Our target is a transcriptional regulator of the BlaI/MecI/CopY family, from Bacteroidales. The site is a mostly helical surface, where aromatic and aliphatic side chains lie among charged ones.

Here is the target's sequence: MEKLTVQEEDAMVLIWQHAPCVVRDVLAFYPEPRPPYTTLASVFKNLERKGYIEARKVGIVYEYTPLLSMREYKSAFLEDWVQTYCEGSYKQLLAFLVNDQRLSRKELKETYKMMEKDGKKS

We start from this 78-residue minibinder with three helices: SSSSSRSFAARLFNFIIAVAIVIALILRARAEAEGSDLTEEEIYEKARERAKKRLEDDDIDEDDLEFAREKAVKLLRR

Predicted complex (target, then binder):
């Protein structure tokens, strides 16, 4: 799945919040200074090309809906993050929680026990 | 920063941390239930309650919890 630029992420957040939506309505939710309409329209075309949104003609305007939910995007983002920074290992992701003091070393050891084969039955 | 672009990146990182916590809680609940007659659903509900309590200020919902459950299952017996 193709990565989003910062501008594309900003637009997608608003699309997820307001879909089905048209470009002009999304533009109104931007804080000042707003991007030019043509800039946001180009972002929408890139998002459509990348497969994140689809257009449907409603009268004389195009209405957009996401093809990928925010949850699906977040899931793909997590998989890519683990692959990139954890060598694809959820064990390494879980070990990060100890360094961030969200799990104790004892808790991590117990978690690892369940991730291994059952040959060490207690 | 006050920049909205950074707030979405921060939300994605918080999501990663929250899911990792839920995975750990599910796997730990299964370890605690070893040798018991608890069902898979009972183990999940125990872990789900712990996750909601630990993550009460995080924006985690049912879809995030189910995703974490699926990942925890894939991590077992490998």

Its first helix supplies most of the contacts, with help from the third. All structures and effects on binding here are computed, not measured. Each step alters the best design so far, which we call the reference.

We begin with A31I, in helix 1, and the binder is predicted to underperform the reference. Alanine only grazes target M114, while isoleucine rests against both M114 and E110. The added contact doesn't explain the setback, and we keep alanine.

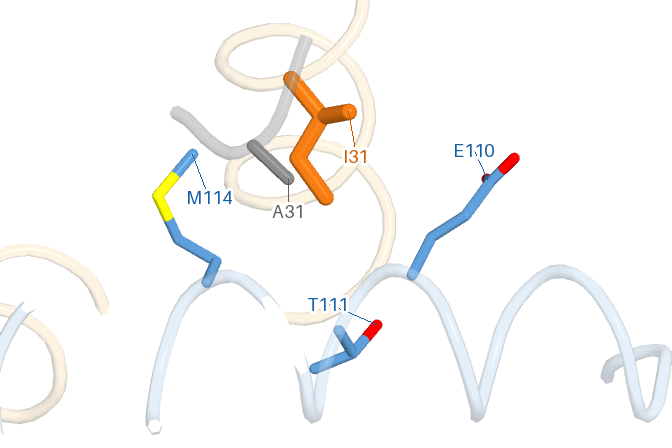
A31I is shown with the old side chain gray, the new one orange, and target E110, T111 and M114 blue. In every panel, a dashed line is a polar contact in that particular model; the description keeps to bonds found in a majority of the models.

Next we try K71N, in helix 3, and modelled binding rises. Lysine forms a salt bridge with target E79; the shorter, neutral asparagine instead hydrogen-bonds to target S75 and lies against L78. Binder R78 takes over the bridge to E79, so the design may profit from gaining a hydrogen bond while still pairing that charge. This becomes the reference.

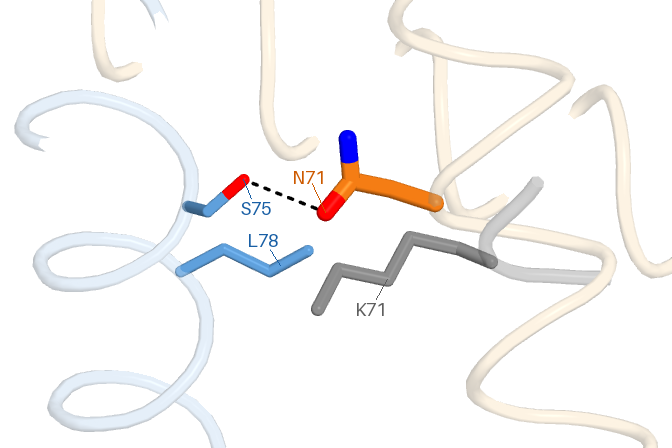
K71N appears beside target S75 and L78, with the old binder laid onto the new pose.

Together, L12F, I16F and V19F in helix 1 and R78I at the binder's tail are predicted to disfavor binding strongly. The original aliphatic side chains cover target Y73, K74, F77, L78 and W81. The variant cannot be placed reliably, so crowding by three new rings and loss of the bridge to target E79 are only possible causes.

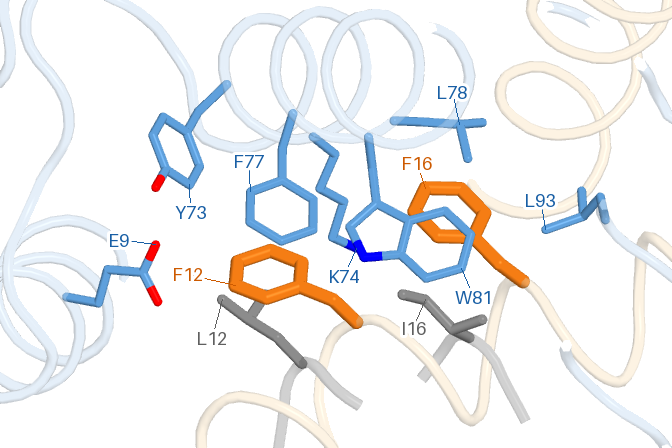
I16F and L12F are shown with target Y73, F77, L78 and W81.

With I16V and A24V in helix 1 and F67L in helix 3, the complex is expected to bind more tightly than the reference. The smaller V16 still reaches target F77, L78 and W81, and V24 finds target L94 and L103, a greasy patch that alanine was missing. L67 stays on target R71 and trades S75 for K74. We carry all three forward, without knowing which matters most.

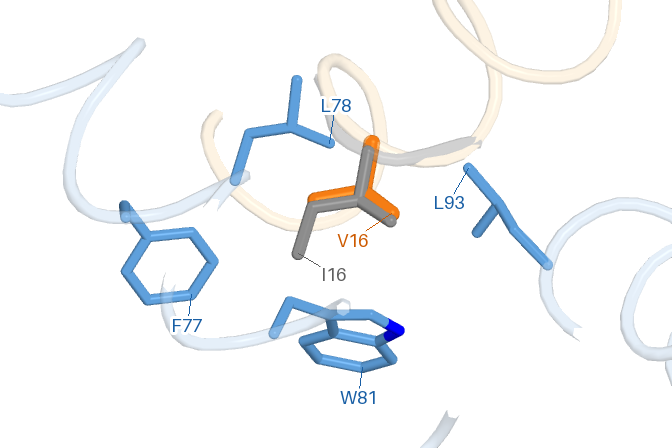
I16V is shown among target F77, L78, W81 and L93.

If we test F13R in helix 1, D37G in a loop, R48K in helix 2 and L76I in helix 3, the design should come out about level with the reference. Position 13 swaps packing against target W81 and F96 for a salt bridge with D100, perhaps an even trade. Positions 37 and 48 make no lasting target contact, and 76 stays on target Y90. The reference stands.

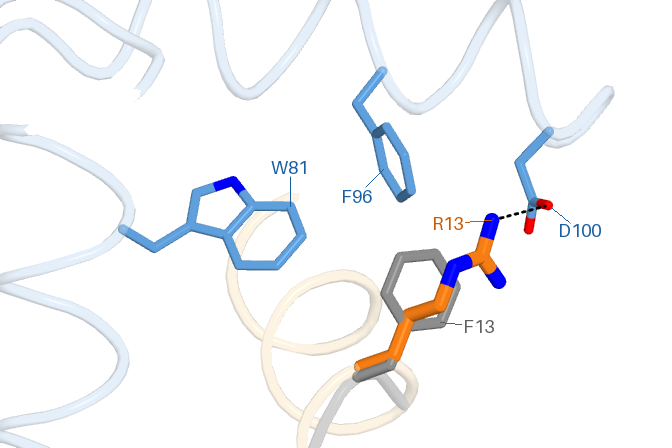
F13R appears with target W81, F96 and D100.

Now we assess I21M, L27F and R28K in helix 1, along with L76I, and the binder is predicted to outperform the reference. Flexible M21 keeps target L97 and adds R102, while the broad F27 ring extends from target M114 and M115 to D118. K28 preserves the salt bridge to target E107, and I76 the contact with Y90. Wider coverage may account for the gain, and all four substitutions are kept.

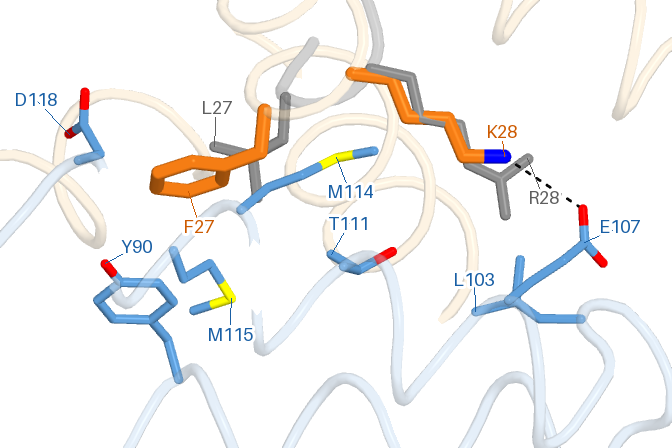
L27F and R28K are shown with target E107, M114, M115 and D118.

We try S4P, F8S and L12K in helix 1, with D58P in a loop, and computed binding drops. F8 nestles among target E9, V13, W16, M70 and Y73, whereas serine offers just a hydrogen bond to E9. K12 bridges to that same glutamate but leaves target Y73. P58 loses a salt bridge to target R102, and position 4 remains marginal. The new polar contacts apparently cannot repay these losses.

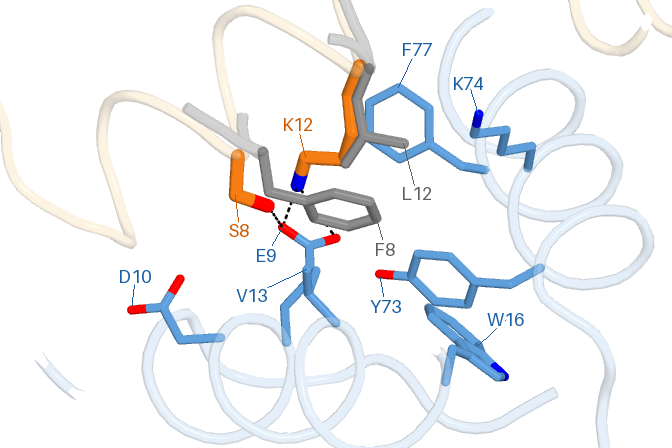
F8S and L12K appear with target E9, V13, W16, Y73 and F77.

The next step, R11L, M21F and R30Y in helix 1 with L75M in helix 3, is computed to weigh heavily against binding. It removes a possible repulsion between R11 and target K74, but also R30's salt bridge to target D118, and it reshapes the side chains meeting target L97, R102 and Y90. With no trustworthy placement of the variant, we cannot assign blame.

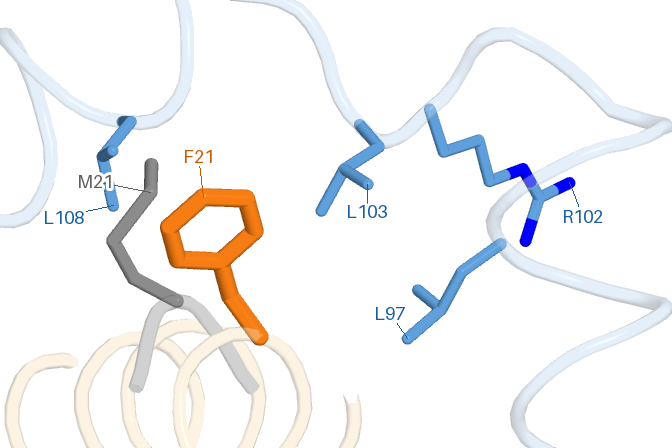
M21F is shown near target L97, R102, L103 and L108.

With F15M, R54M and D63E, one in each helix, the predicted complex is far weaker than the reference. M15 keeps the ring's partners, target K74 and L78, and position 63 still only brushes target R71. M54, however, cannot replace arginine's hydrogen bond to the backbone of target R102. The polar links from binder K28 and N71 also vanish, suggesting that the disturbance spreads.

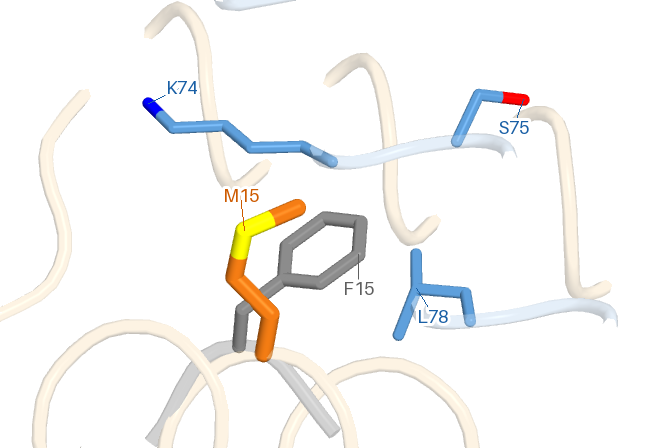
F15M appears beside target K74, S75 and L78.

A design with F15W, A20Q and V24P, all in helix 1, should fall far behind the reference. Beforehand, F15 lies on target K74 and L78, little A20 tucks against L93, L94 and L97, and V24 meets L94, L103 and T111. The new arrangement is uncertain, but a polar amide among leucines and a proline within a helix are both plausible liabilities.

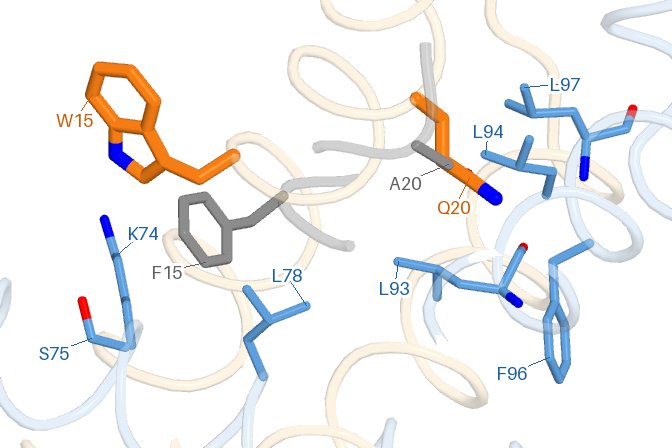
F15W and A20Q, laid onto the earlier design's pose, are shown with target K74, L78, L93, L94 and L97.

We assess F8V, F15L and I17S in helix 1, plus L55M in helix 2, and the binder is predicted to underperform by a wide margin. V8 retains only target E9 from the ring's pocket. S17 retains target R102 but gives up F96, L97 and D100. Positions 15 and 55 keep their partners, so lost hydrophobic packing at 8 and 17 is the likelier cause.

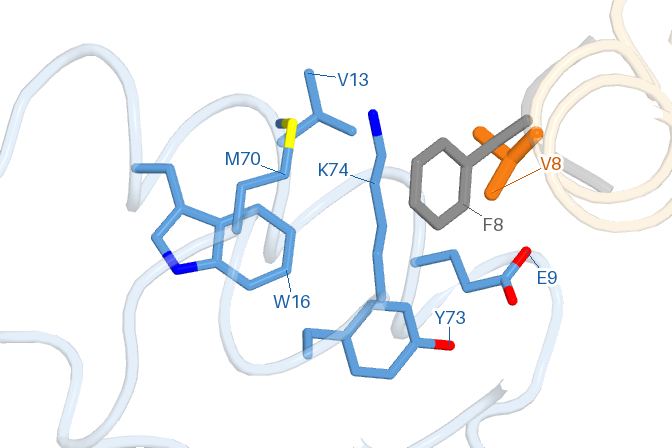
F8V is shown with target E9, V13, W16, M70 and Y73.

Then we try R11Q in helix 1, Y44E in helix 2, and D63E and L65F in helix 3, and modelled binding falls sharply. In the reference, R11 sits near target K74, D63 skims target R71, and Y44 and L65 have no stable target partner. No dependable pose emerges for the variant. The contacts don't explain this, though the binder's own fold might suffer.

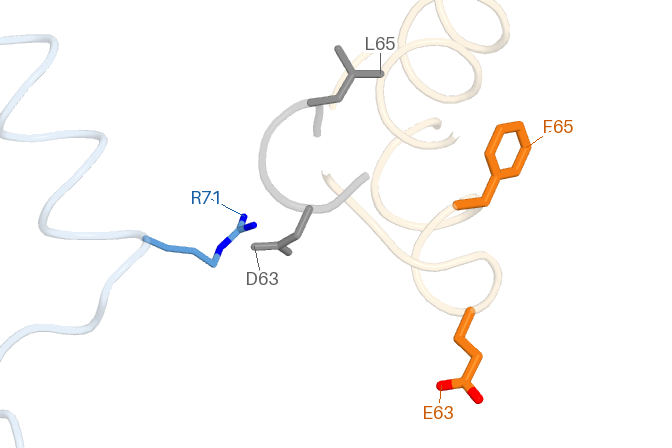
D63E and L65F, laid onto the earlier design's pose, appear with target R71.

On its own, I17V in helix 1 has a roughly neutral influence on predicted binding. Valine, one carbon shorter, keeps target R102 and lets go of F96, L97 and D100. Those contacts seem dispensable, at least while a branched hydrophobic residue remains, which tempers our reading of I17S. We stay with isoleucine.

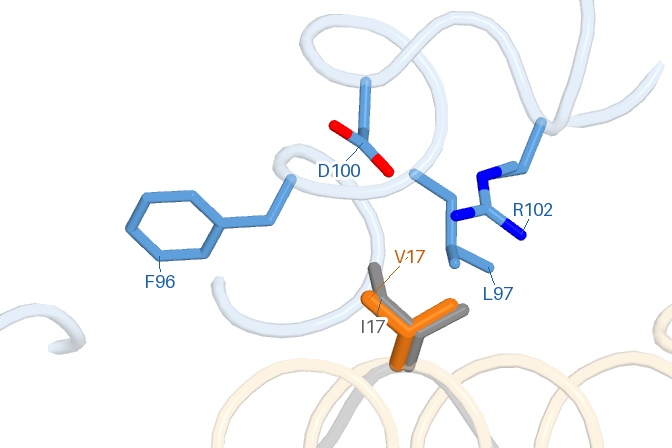
I17V is shown with target F96, L97, D100 and R102.

The V16Y variant, also changed in helix 1, is expected to bind much less tightly than the reference. Tyrosine touches the same target residues as valine, F77, L78 and W81, but binder L12 loses target Y73 and binder F13 loses target W81. A bulky ring here probably pushes its neighbours off the surface, which would also fit the earlier step containing I16F.

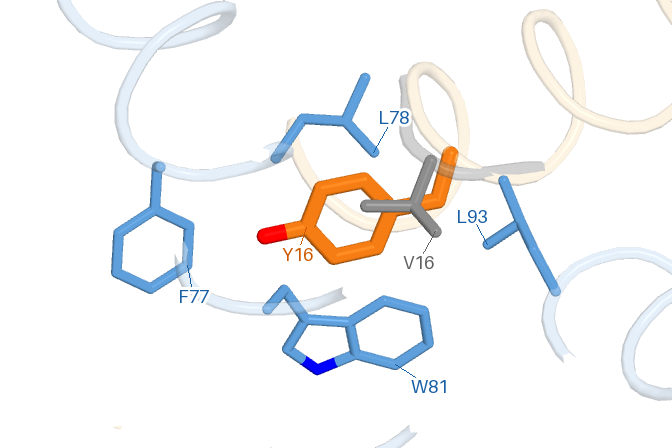
V16Y appears among target F77, L78, W81 and L93.

One position back, F15Y should finish about even with the reference. The ring stays against target K74, although both it and binder V16 lose touch with target L78. This position seems to have room for a hydroxyl, perhaps because it borders a charged residue. Phenylalanine stays.

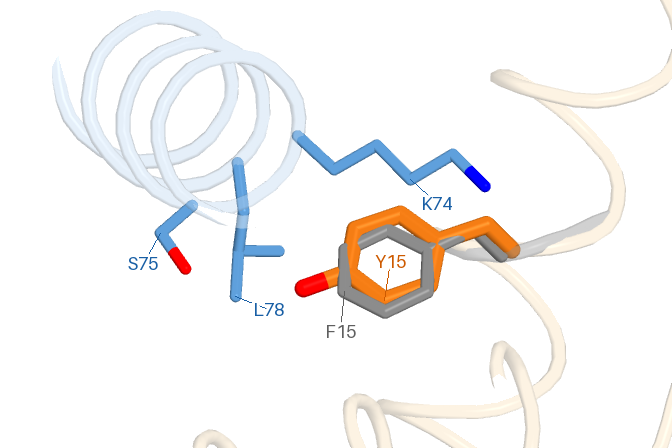
F15Y is shown beside target K74, S75 and L78.

We assess L12S, I23V and V24W along helix 1, and the binder is computed to underperform the reference. The smaller S12 and V23 lose target Y73 and Y90, respectively. W24 gains a hydrogen bond to target T111 but leaves L94, and binder K28 loses its bridge to target E107. One new polar bond seems a poor return for all that.

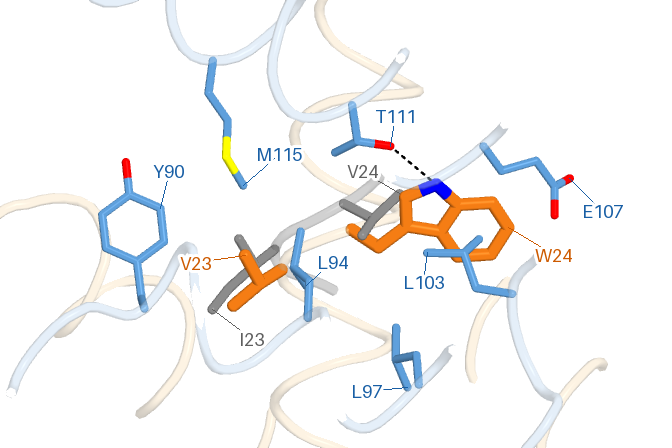
V24W and I23V appear with target Y90, L94, L103, E107 and T111.

We try F13K, I17A, A20L and I23M in the same helix, and predicted binding declines. K13 loses hold of target W81 and D100, A17 keeps only target R102, and M23 keeps target Y90 but not L94. L20 meets the same leucines as alanine did. Thinner hydrophobic packing is a reasonable explanation, though no substitution is isolated.

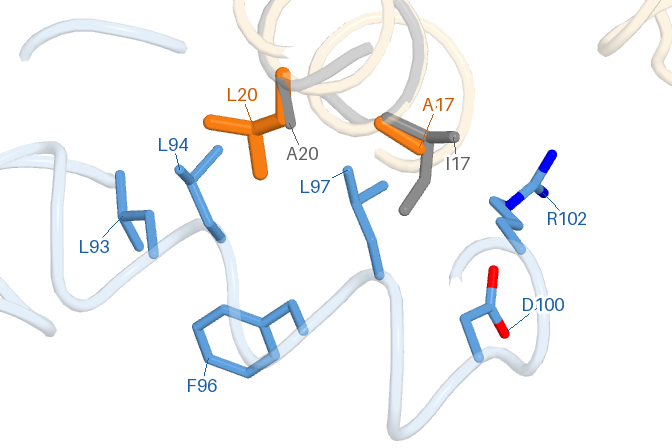
A20L and I17A are shown with target L93, L94, F96, L97 and R102.

Combining D64L and L75I in helix 3 with R78T in the tail is predicted to disfavor binding greatly. Salt bridges disappear between binder D64 and target K74, and between binder R78 and target E79. I75 adds target M115 to its contact with Y90, and binder E34 gains a bridge to target K121, but these apparently cannot make up for the lost pairs.

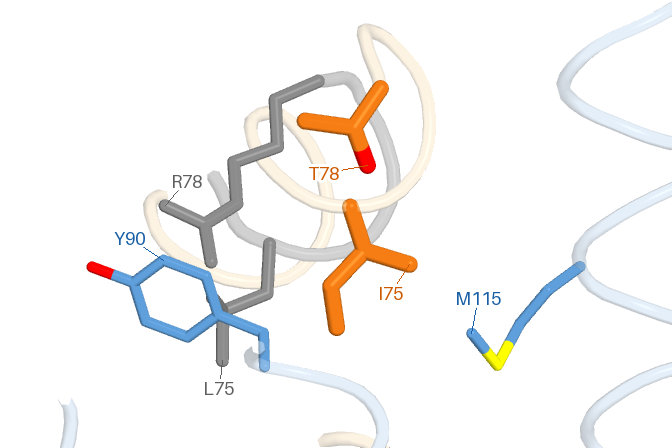
L75I and R78T appear with target Y90 and M115, the old binder being laid onto the new pose.

The best design therefore carries I16V, I21M, A24V, L27F, R28K, F67L, K71N and L76I. It is predicted to bind far better than the start, with a confidently modelled interface.

Here is its sequence: SSSSSRSFAARLFNFVIAVAMVIVLIFKARAEAEGSDLTEEEIYEKARERAKKRLEDDDIDEDDLELARENAVKLIRR

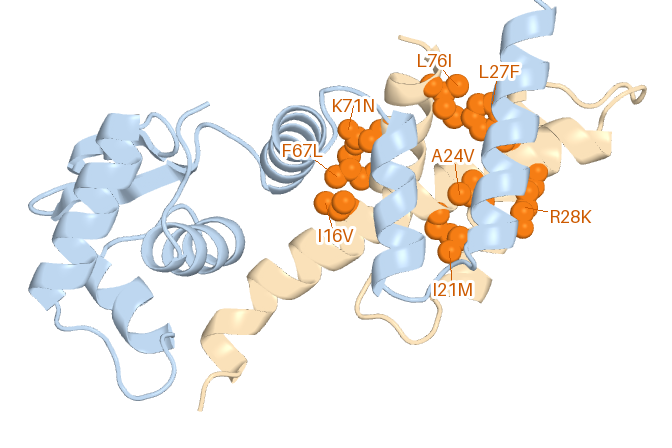
The whole final complex shows the target in pale blue, the binder in pale orange, and side chains changed from the start as orange spheres.

So what does this target want? The predictions favor a long hydrophobic face on binder helix 1, sized to the surface beneath it. That means an aromatic F8 against target V13, W16 and Y73, leucine at 12, and a compact aliphatic residue at 16 against target F77, L78 and W81. Further along, the favored design sets small A20 and V24 against the target's leucines, M21 against target L97 and R102, and F27 over target M114 and M115. Binder position 15 accepts phenylalanine or tyrosine, and 17 accepts isoleucine or valine.

Around that face, the predictions favor polar partners: binder N71 for target S75, K28 for E107, R30 for D118, D64 for K74, R78 for E79, and R54 and D58 for R102. They argue against a ring at binder position 16 and isoleucine at 31. Less certainly, since those substitutions come in groups, they also argue against shrinking F8, putting polar residues or proline into the heart of the hydrophobic face, and stripping away the surrounding salt bridges.